# Tuning a nanobody against DNA polymerase III subunit beta

The target is DNA polymerase III subunit beta from Candidatus Viridilinea mediisalina, possibly a single domain of it.

Target sequence: MATKPSLETIILRLQQLMPEIISEYSVKKIFVFGSYARHEQRDDSDLDLLVTFYTKPGLLKYIALEQYLSDMLGIPVDLVMESALRPEVATHVYADLIHV

Starting nanobody, numbered sequentially along the chain: QVQLQESGGGLVAAGGSLRLSCAASGNLSEFLLLGWYRQAPGKERELVASIVPDVPPKYADSVKGRFTISRDNAKNTVYLAMASLKPEDTAVYYCAAGRAPIYYPPYDPSKLYDYWGQGTQVTVSS

The predicted pose of the binder on its target:
């Protein structure tokens, strides 16, 4: 079982990747939320990232971004578009946000 | 204050290998981000490799499969193992270390590093 990276380490790597992510995928902002943001993650936790775009990507490009982030961080990423949040869950998501 | 000093550079034939070392005067375990950069004459400084704990290392596409970054906190040293060297790898190589600052736009990855070494020359002859 590999040791999972800390939130601080995840943010640091993401900040290194941001120029590439912005350029290749038109990303505007990324936030960490969920268990990692609350320091409650477990070994089987996905990393929850909230994302906004300058130009909304097609489905294949979105899936490619999610997989790229998973590969670069070495943990499964659950990439959520802010525009896809349903109102009933948005309040909890926004309460936890950590800006990357 | 932390000082970083690179060593292990020199002249090597194409296809050869070198191992660069970067000794730190302070406690290297305080730095989450460690990296190697290089600058060839007339070119901008570029990332070669970087590591953070528990995340796969990041490599420039031009060196993937040939170079390996590692750290040894007990020896306070960062390494860059270079194999299958090519003339285009000729450059001054710098090591760099960063604590874990939160940094926002404009995302300039070089600003994540607090300390830089003075550089060591690697020259790969054809």
């Amino acid at each position: 079982m590999a040791t999972k990276p800390s939130l601080e380490t995840i943010i640091l790597r993401l900040q290194q990747l941001m120029p590439e992510i912005i350029s290749e995928y038109s990303v505007k902002k990324i936030f960490v939320f969920g268990s990692y943001a609350r320091h409650e993650q477990r070994d089987d936790s996905d990393l929850d990232l909230l994302v906004t775009f300058y130009t909304k990507p097609g489905l294949l490009k979105y899936i490619a971004l999610e997989q790229y982030l998973s590969d670069m961080l070495g943990i499964p990423v659950d990439l959520v578009m802010e525009s896809a949040l349903r109102p009933e869950v948005a309040t909890h998501v926004y309460a936890d946000l950590i800006h990357v | 204050q932390v000082q970083l000093q690179e060593s292990g550079g020199g002249l090597v034939a194409a296809g050869g290998s070198l191992r660069l070392s970067c000794a730190a005067s302070g406690n290297l375990s305080e730095f989450l981000l460690l990296g190697w950069y290089r600058q060839a004459p007339g070119k901008e400084r570029e990332l070669v490799a970087s590591i953070v704990p528990d995340v796969p290392p990041k490599y420039a596409d031009s060196v993937k499969g040939r170079f390996t970054i590692s750290r040894d906190n007990a020896k306070n040293t960062v390494y860059l193992a270079m194999a299958s060297l090519k003339p285009e790898d000729t450059a001054v190589y710098y090591c760099a270390a960063g604590r874990a600052p939160i940094y926002y736009p404009p995302y300039d990855p070089s600003k994540l590093y607090d300390y830089w070494g003075q550089g060591t020359q690697v020259t790969v002859s054809s």

Nothing here is measured in a lab: both the structures and the effect of each substitution are computed predictions.

## 1. Leu33 to Tyr

In the nanobody's CDR1 loop, Leu33 rests against Leu12 and Gln16 on a target helix. Replacing it with Tyr is predicted to be severely damaging, and the complex has no reliable predicted arrangement. A bulky aromatic ring probably does not fit so close to the helix. The starting sequence remains the working design.

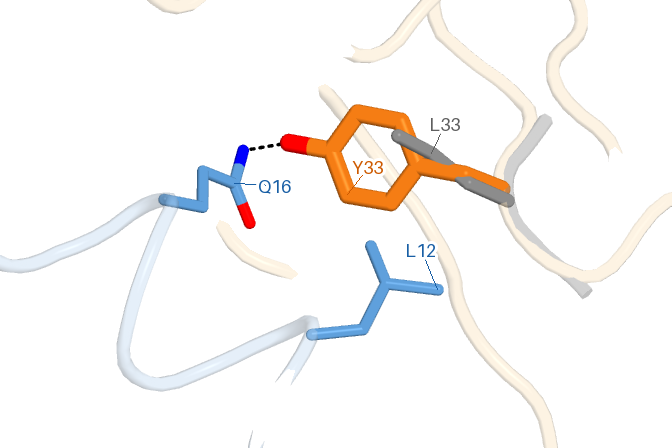
Leu33 to Tyr beside target Leu12 and Gln16, with the old side chain in gray, the new one in orange and target residues in blue. Each close-up shows one of several predicted models, with close polar atoms joined by dashes; the text goes by what most predictions agree on, which may be fewer bonds.

## 2. Pro56 to Trp

Pro56 in CDR2 lies against target Leu73 and Gly74, while its backbone hydrogen bonds to target Arg13. With Trp here, predicted binding is much weaker, and the substitution is dropped.

The backbone bond survives, but both packing contacts disappear, along with a hydrogen bond from binder Ser50 to target Arg13. The compact proline ring seems to fit a surface that the large indole cannot use.

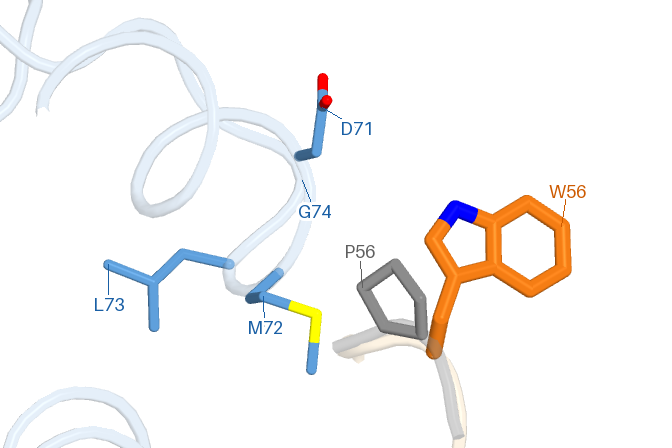
Pro56 to Trp, with target Asp71, Met72, Leu73 and Gly74.

## 3. Ile102 to Val

Ile102 in CDR3 touches target Ile11, and Val shortens it by one carbon. The variant scores above the starting sequence and becomes the working design.

Val102 gives up that contact but forms a backbone hydrogen bond to target Gln15, and neighboring binder Pro101 now meets target Glu8. The benefit may come from how the loop settles, more than from the side chain itself.

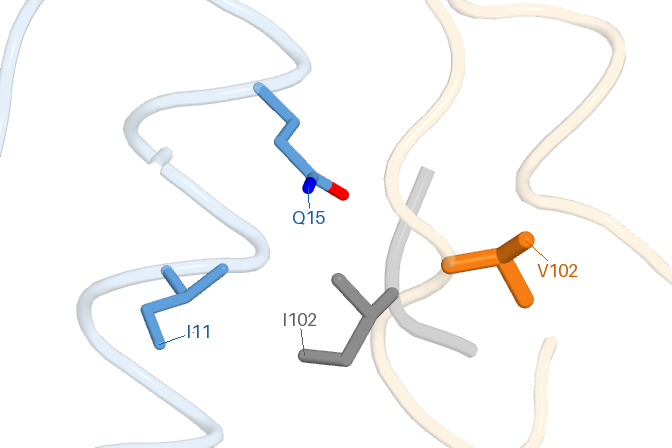
Ile102 to Val, with target Ile11 and Gln15.

## 4. Ser50 to Leu, Tyr103 to Leu, Pro109 to Arg

Ser50 in CDR2 hydrogen bonds to target Arg13 and Gln16. In CDR3, Tyr103 grazes target Gln15 and Pro109 sits against target Pro19. Together, the substitutions are computed to be highly unfavorable and are discarded.

No dependable binding geometry emerges. Leu lacks serine's hydroxyl, and Arg puts a long, charged chain where two proline rings met. Either could hurt, but this step cannot separate the causes.

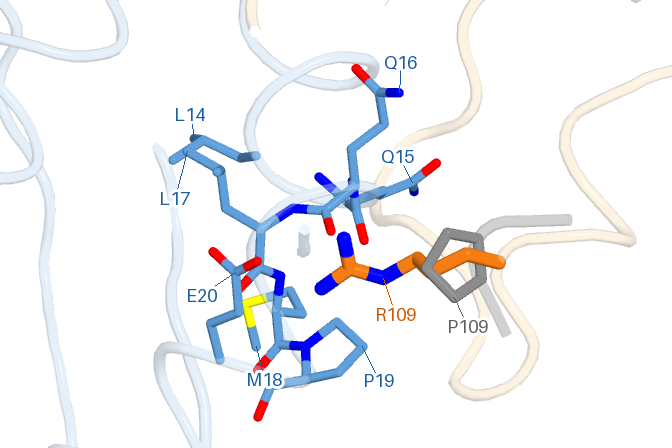
Pro109 to Arg, overlaid on the earlier design's pose, with target residues Leu14 through Glu20.

## 5. Ser50 to Ala, Pro56 to Leu, Lys58 to Tyr

All three positions lie in CDR2. Ser50 bonds to target Arg13 and Gln16, and Pro56 contacts target Arg13, Leu73 and Gly74. Lys58 runs along target Leu17 and Met72 and forms a salt bridge with target Glu20.

The combination scores far below the working design and is set aside. Its placement on the target is uncertain, but removing a hydroxyl, a rigid ring and a positive charge at once plausibly loosens the whole loop's hold.

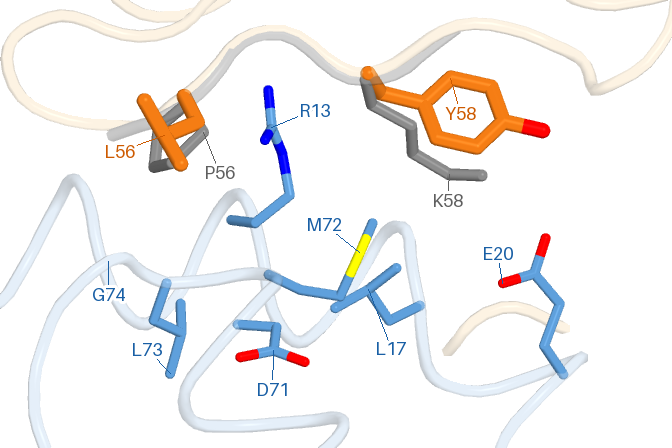
Pro56 to Leu and Lys58 to Tyr, overlaid on the earlier design's pose, near target Arg13, Leu17, Glu20, Met72 and Leu73.

## 6. Ala100 to Ser

Ala100 in CDR3 only brushes target Glu8 and Leu12. Adding a hydroxyl is predicted to be tolerated, with no real gain, so Ala stays. Ser makes the same faint contacts, which suggests that either small residue serves here.

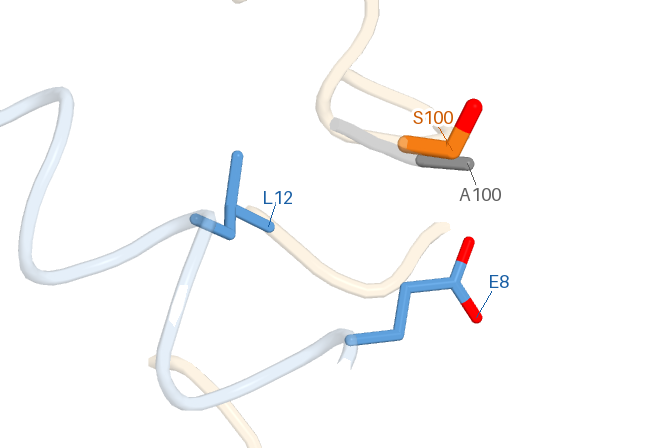
Ala100 to Ser, with target Glu8 and Leu12.

## 7. Leu32 to Val, Asp54 to Glu, Pro57 to Ala

Leu32 in CDR1 leans on target Glu8 and Leu12. In CDR2, Asp54 meets target Thr3 and Pro5, and Pro57 skims target Arg13. Predicted binding is weaker with these substitutions, and none is kept.

Val32 retains only the Leu12 contact, Glu54 adds target Lys4, and Ala57 stays marginal. Shorter reach at position 32 or a floppier CDR2 could account for the loss, though neither is tested alone.

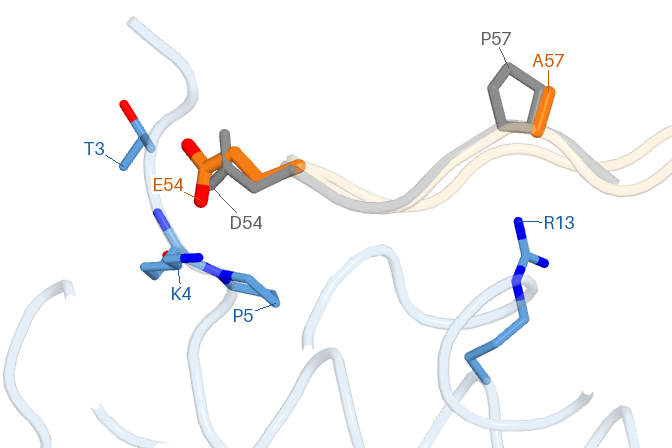
Asp54 to Glu and Pro57 to Ala, with target Thr3, Lys4, Pro5 and Arg13.

## 8. Val102 to Leu

Binder Val102 engages target Gln15 through a backbone hydrogen bond. The Leu variant scores about level with the working design, which keeps Val.

Leu preserves the bond, and binder Asp54 picks up a contact with target Lys4. Since Leu is as large as the original Ile, the gain in step 3 probably reflects side chain shape or loop position more than size.

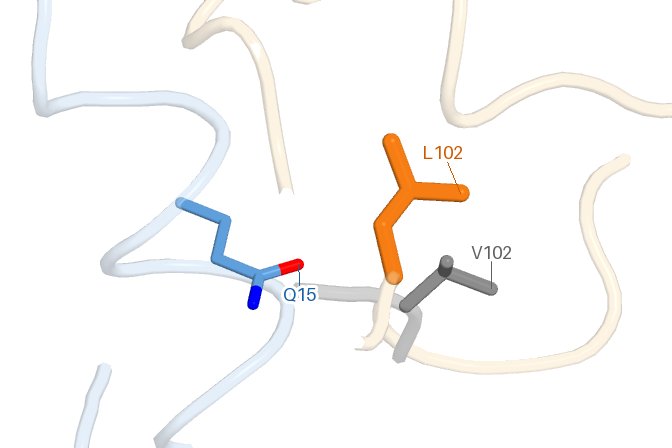
Val102 to Leu, with target Gln15.

## 9. Pro53 to Gln, Asp54 to Glu, Val55 to Lys

Along CDR2, Pro53 lightly touches target Pro5 and Thr9, Asp54 contacts target Thr3 and Pro5, and Val55 nestles among target Pro5, Arg13 and Leu73. Changing all three is expected to hurt badly, so the working design stands.

The variant finds no convincing position on the target. Lys55 is a reasonable suspect, since it brings positive charge into a largely nonpolar spot beside an arginine, but losing Pro53 could also reshape the loop.

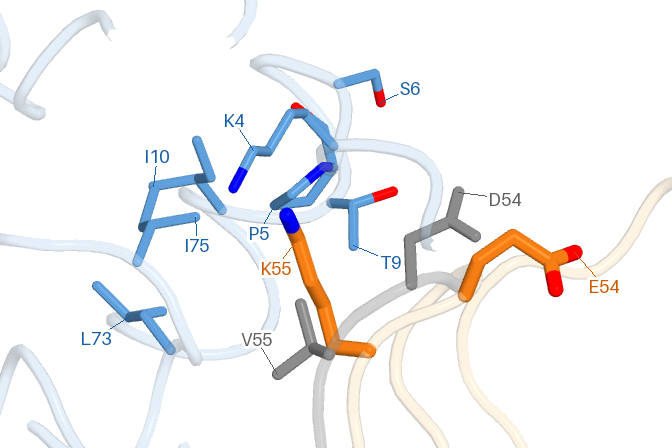
Val55 to Lys and Asp54 to Glu, overlaid on the earlier design's pose, near target Lys4, Pro5, Thr9 and Leu73.

## 10. Val52 to Leu

In the working design, Val52 of CDR2 contacts Thr9 and Arg13 on the target helix. Lengthening it to Leu is predicted to be advantageous, and the substitution is carried forward.

Leu52 keeps both contacts and also reaches target Leu12. Binder Val55 trades target Arg13 for Thr9, while binder Ser50 loses its backbone bond to that arginine. Fuller nonpolar coverage of the helix may outweigh the lost bond.

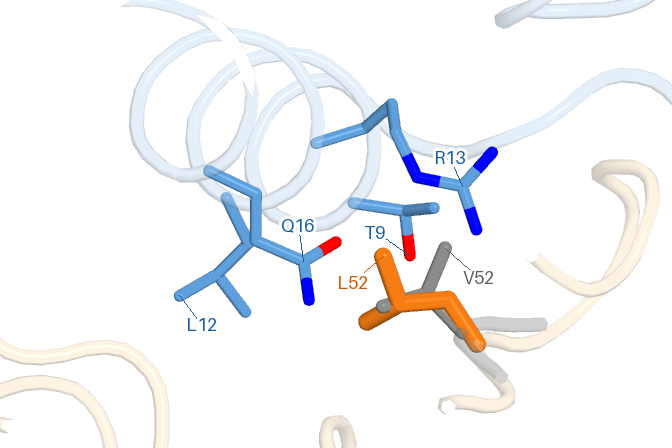
Val52 to Leu, with target Thr9, Leu12, Arg13 and Gln16.

## 11. Phe31 to Ile, Tyr103 to Glu, Tyr107 to Pro

Phe31 in CDR1 has no consistent target contact. In CDR3, Tyr103 touches target Gln15 and bonds to it through the backbone. Tyr107 spreads across target Gln15, Met18, Pro19, Ile22 and Val100, and hydrogen bonds to the Val100 backbone. The trio is computed to be roughly neutral and is not adopted.

None of the new residues holds a steady contact, and binder Pro109 leaves target Gln16 and Pro19. However, binder Tyr104 gains target Ile11 and Ile98, and binder Pro105 gains target His99. CDR3 appears to compensate by rearranging.

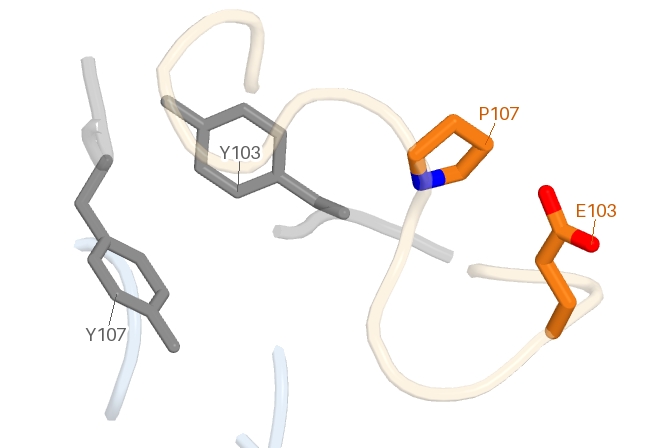
Tyr107 to Pro and Tyr103 to Glu, with the old binder overlaid on the new pose and no target residue near enough to draw.

## 12. Arg99 to Lys

Arg99 in CDR3 makes only glancing contact with target Leu12. Predicted binding is essentially unchanged with Lys, so Arg is retained. Lys keeps the charge and has no lasting target contact, consistent with a position that contributes little directly.

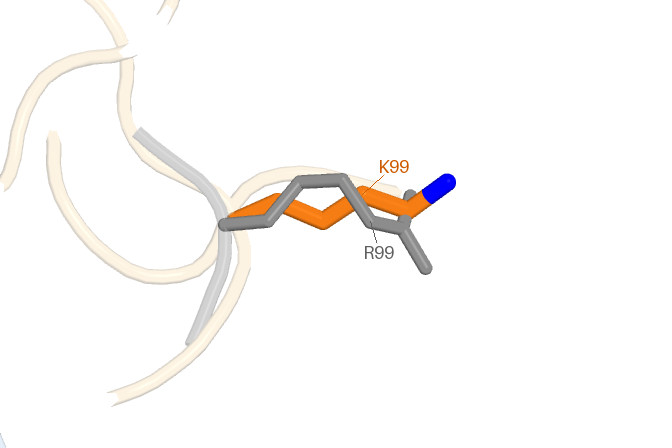
Arg99 to Lys, with no target residue close enough to show.

## 13. Leu32 to Asn

Binder Leu32 lies against target Glu8 and Leu12, and Asn is a polar replacement of similar size. The substitution is computed to be unfavorable, and Leu stays.

Asn32 hydrogen bonds to target Glu8 but loses the packing. An exposed hydrogen bond competes with water, so it probably cannot repay the lost hydrophobic contact with target Leu12.

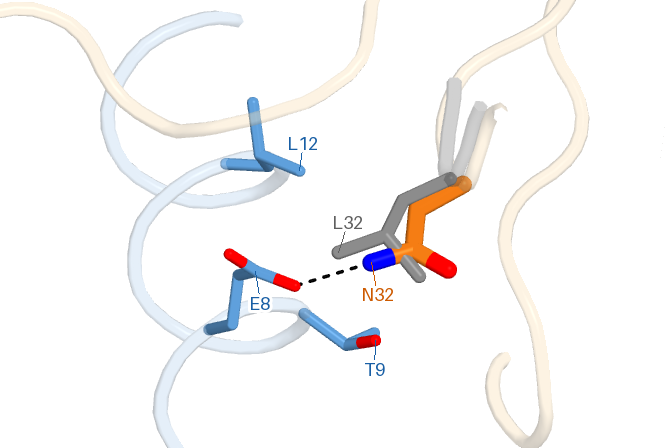
Leu32 to Asn, with target Glu8, Thr9 and Leu12.

## 14. Leu33 to Pro, Tyr103 to Phe, Tyr107 to Trp

Binder Leu33 now rests on target Leu12. In CDR3, Tyr103 engages target Gln15, and Tyr107 covers the target patch around Met18, Ile22 and Val100. This set is predicted to be very damaging and is left behind.

Pro33 merely grazes target Gln16, Phe103 has no stable contact, and Trp107 hardly reaches target Pro19. Step 11 shows that both tyrosines can be replaced, so suspicion falls on proline distorting CDR1 or on the bulk of Trp, without settling which.

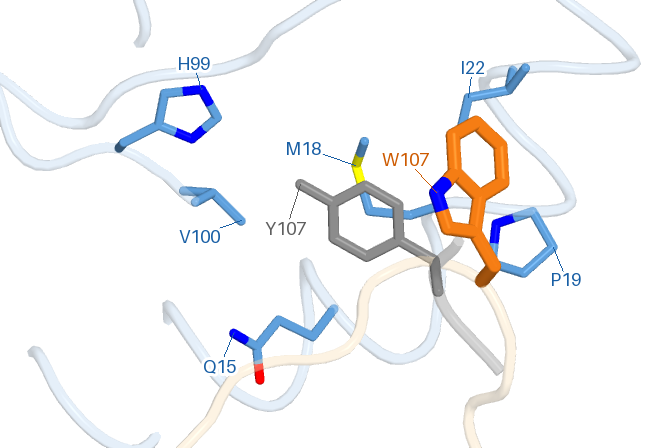
Tyr107 to Trp, with target Gln15, Met18, Pro19, Ile22, His99 and Val100.

## 15. Leu52 to Val, Tyr103 to Asp, Pro109 to Ala

Binder Leu52 spans target Thr9, Leu12 and Arg13. In CDR3, Tyr103 contacts target Gln15, and Pro109 meets target Gln16 and Pro19. The variant scores about the same as the working design and does not replace it.

Val52 loses target Thr9, Asp103 disengages, and Ala109 keeps only target Gln16. Binder Tyr107 also sheds target Met18 and Pro19, while binder Val102 and Pro105 gain contacts with target Gln15. Those gains may offset the reversal of step 10, but the individual effects are unresolved.

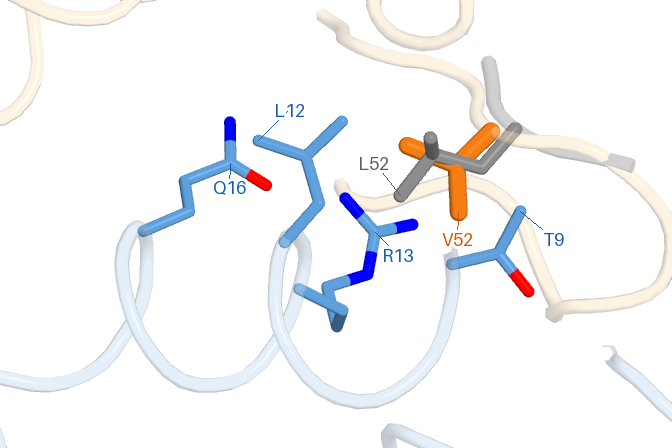
Leu52 to Val, with target Thr9, Leu12, Arg13 and Gln16.

## 16. Lys58 to Leu, Val102 to Leu, Tyr107 to Pro

In the working design, Lys58 lies along target Leu17 and Met72, without its earlier salt bridge. Binder Val102 no longer has a steady contact, while binder Tyr107 still covers target Gln15, Met18, Pro19, Ile22 and Val100. Predicted binding is stronger with these three substitutions, and all are kept.

Leu58 contacts target Leu17, Leu102 makes the backbone bond to target Gln15, and Pro107 just brushes target Pro19. Binder Pro105 gains a contact with target Gln15. A nonpolar partner for target Leu17 and a reseated CDR3 may both contribute, but no single substitution can take the credit.

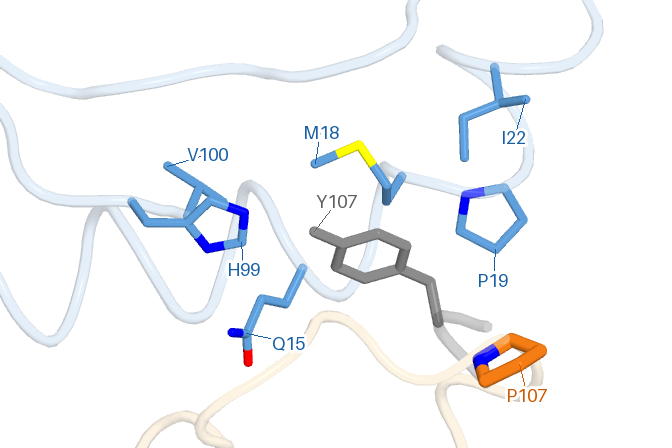
Tyr107 to Pro, with target Gln15, Met18, Pro19, Ile22, His99 and Val100.

## The resulting design

The best design comes from step 16 and differs from the start by Val52 to Leu, Lys58 to Leu, Ile102 to Leu and Tyr107 to Pro. It scores far above the starting nanobody, and its interface is predicted with confidence.

Final sequence: QVQLQESGGGLVAAGGSLRLSCAASGNLSEFLLLGWYRQAPGKERELVASILPDVPPLYADSVKGRFTISRDNAKNTVYLAMASLKPEDTAVYYCAAGRAPLYYPPPDPSKLYDYWGQGTQVTVSS

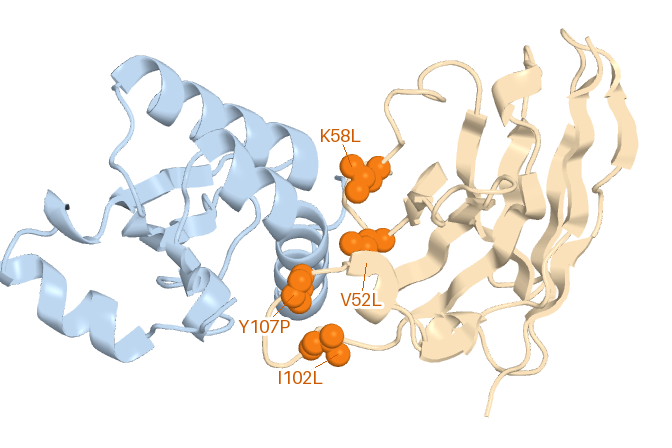
The final complex, with the target in pale blue, the binder in pale orange and the side chains that differ from the start as orange spheres.

## What this target wants from a binder

The predictions favor medium-sized nonpolar side chains around target Leu12, supplied by binder Leu32, Leu33, Leu52 and Leu112, with Pro101 alongside. In CDR2, compact Val55 and Pro56 cover the surface around target Leu73, and Leu58 meets target Leu17.

Hydrogen bonds flank this packing. Binder Ser50 and Tyr113 pair with target Gln16, while the binder backbone at positions 56 and 102 bonds to target Arg13 and Gln15, respectively. Either Val or Leu suits position 102. CDR3 seems to depend more on overall fit than on any large side chain: in the final design, Pro105 covers target Gln15, Met18 and Val100, where Tyr107 once lay.

The predictions argue against Tyr at binder position 33, Trp at 56 and Asn at 32, each tested alone. Evidence from combinations also suggests caution about replacing Ser50 or introducing Pro at 33, Lys at 55, Trp at 107 or Arg at 109. Conservative substitutions at the peripheral positions 99 and 100 are expected to make little difference.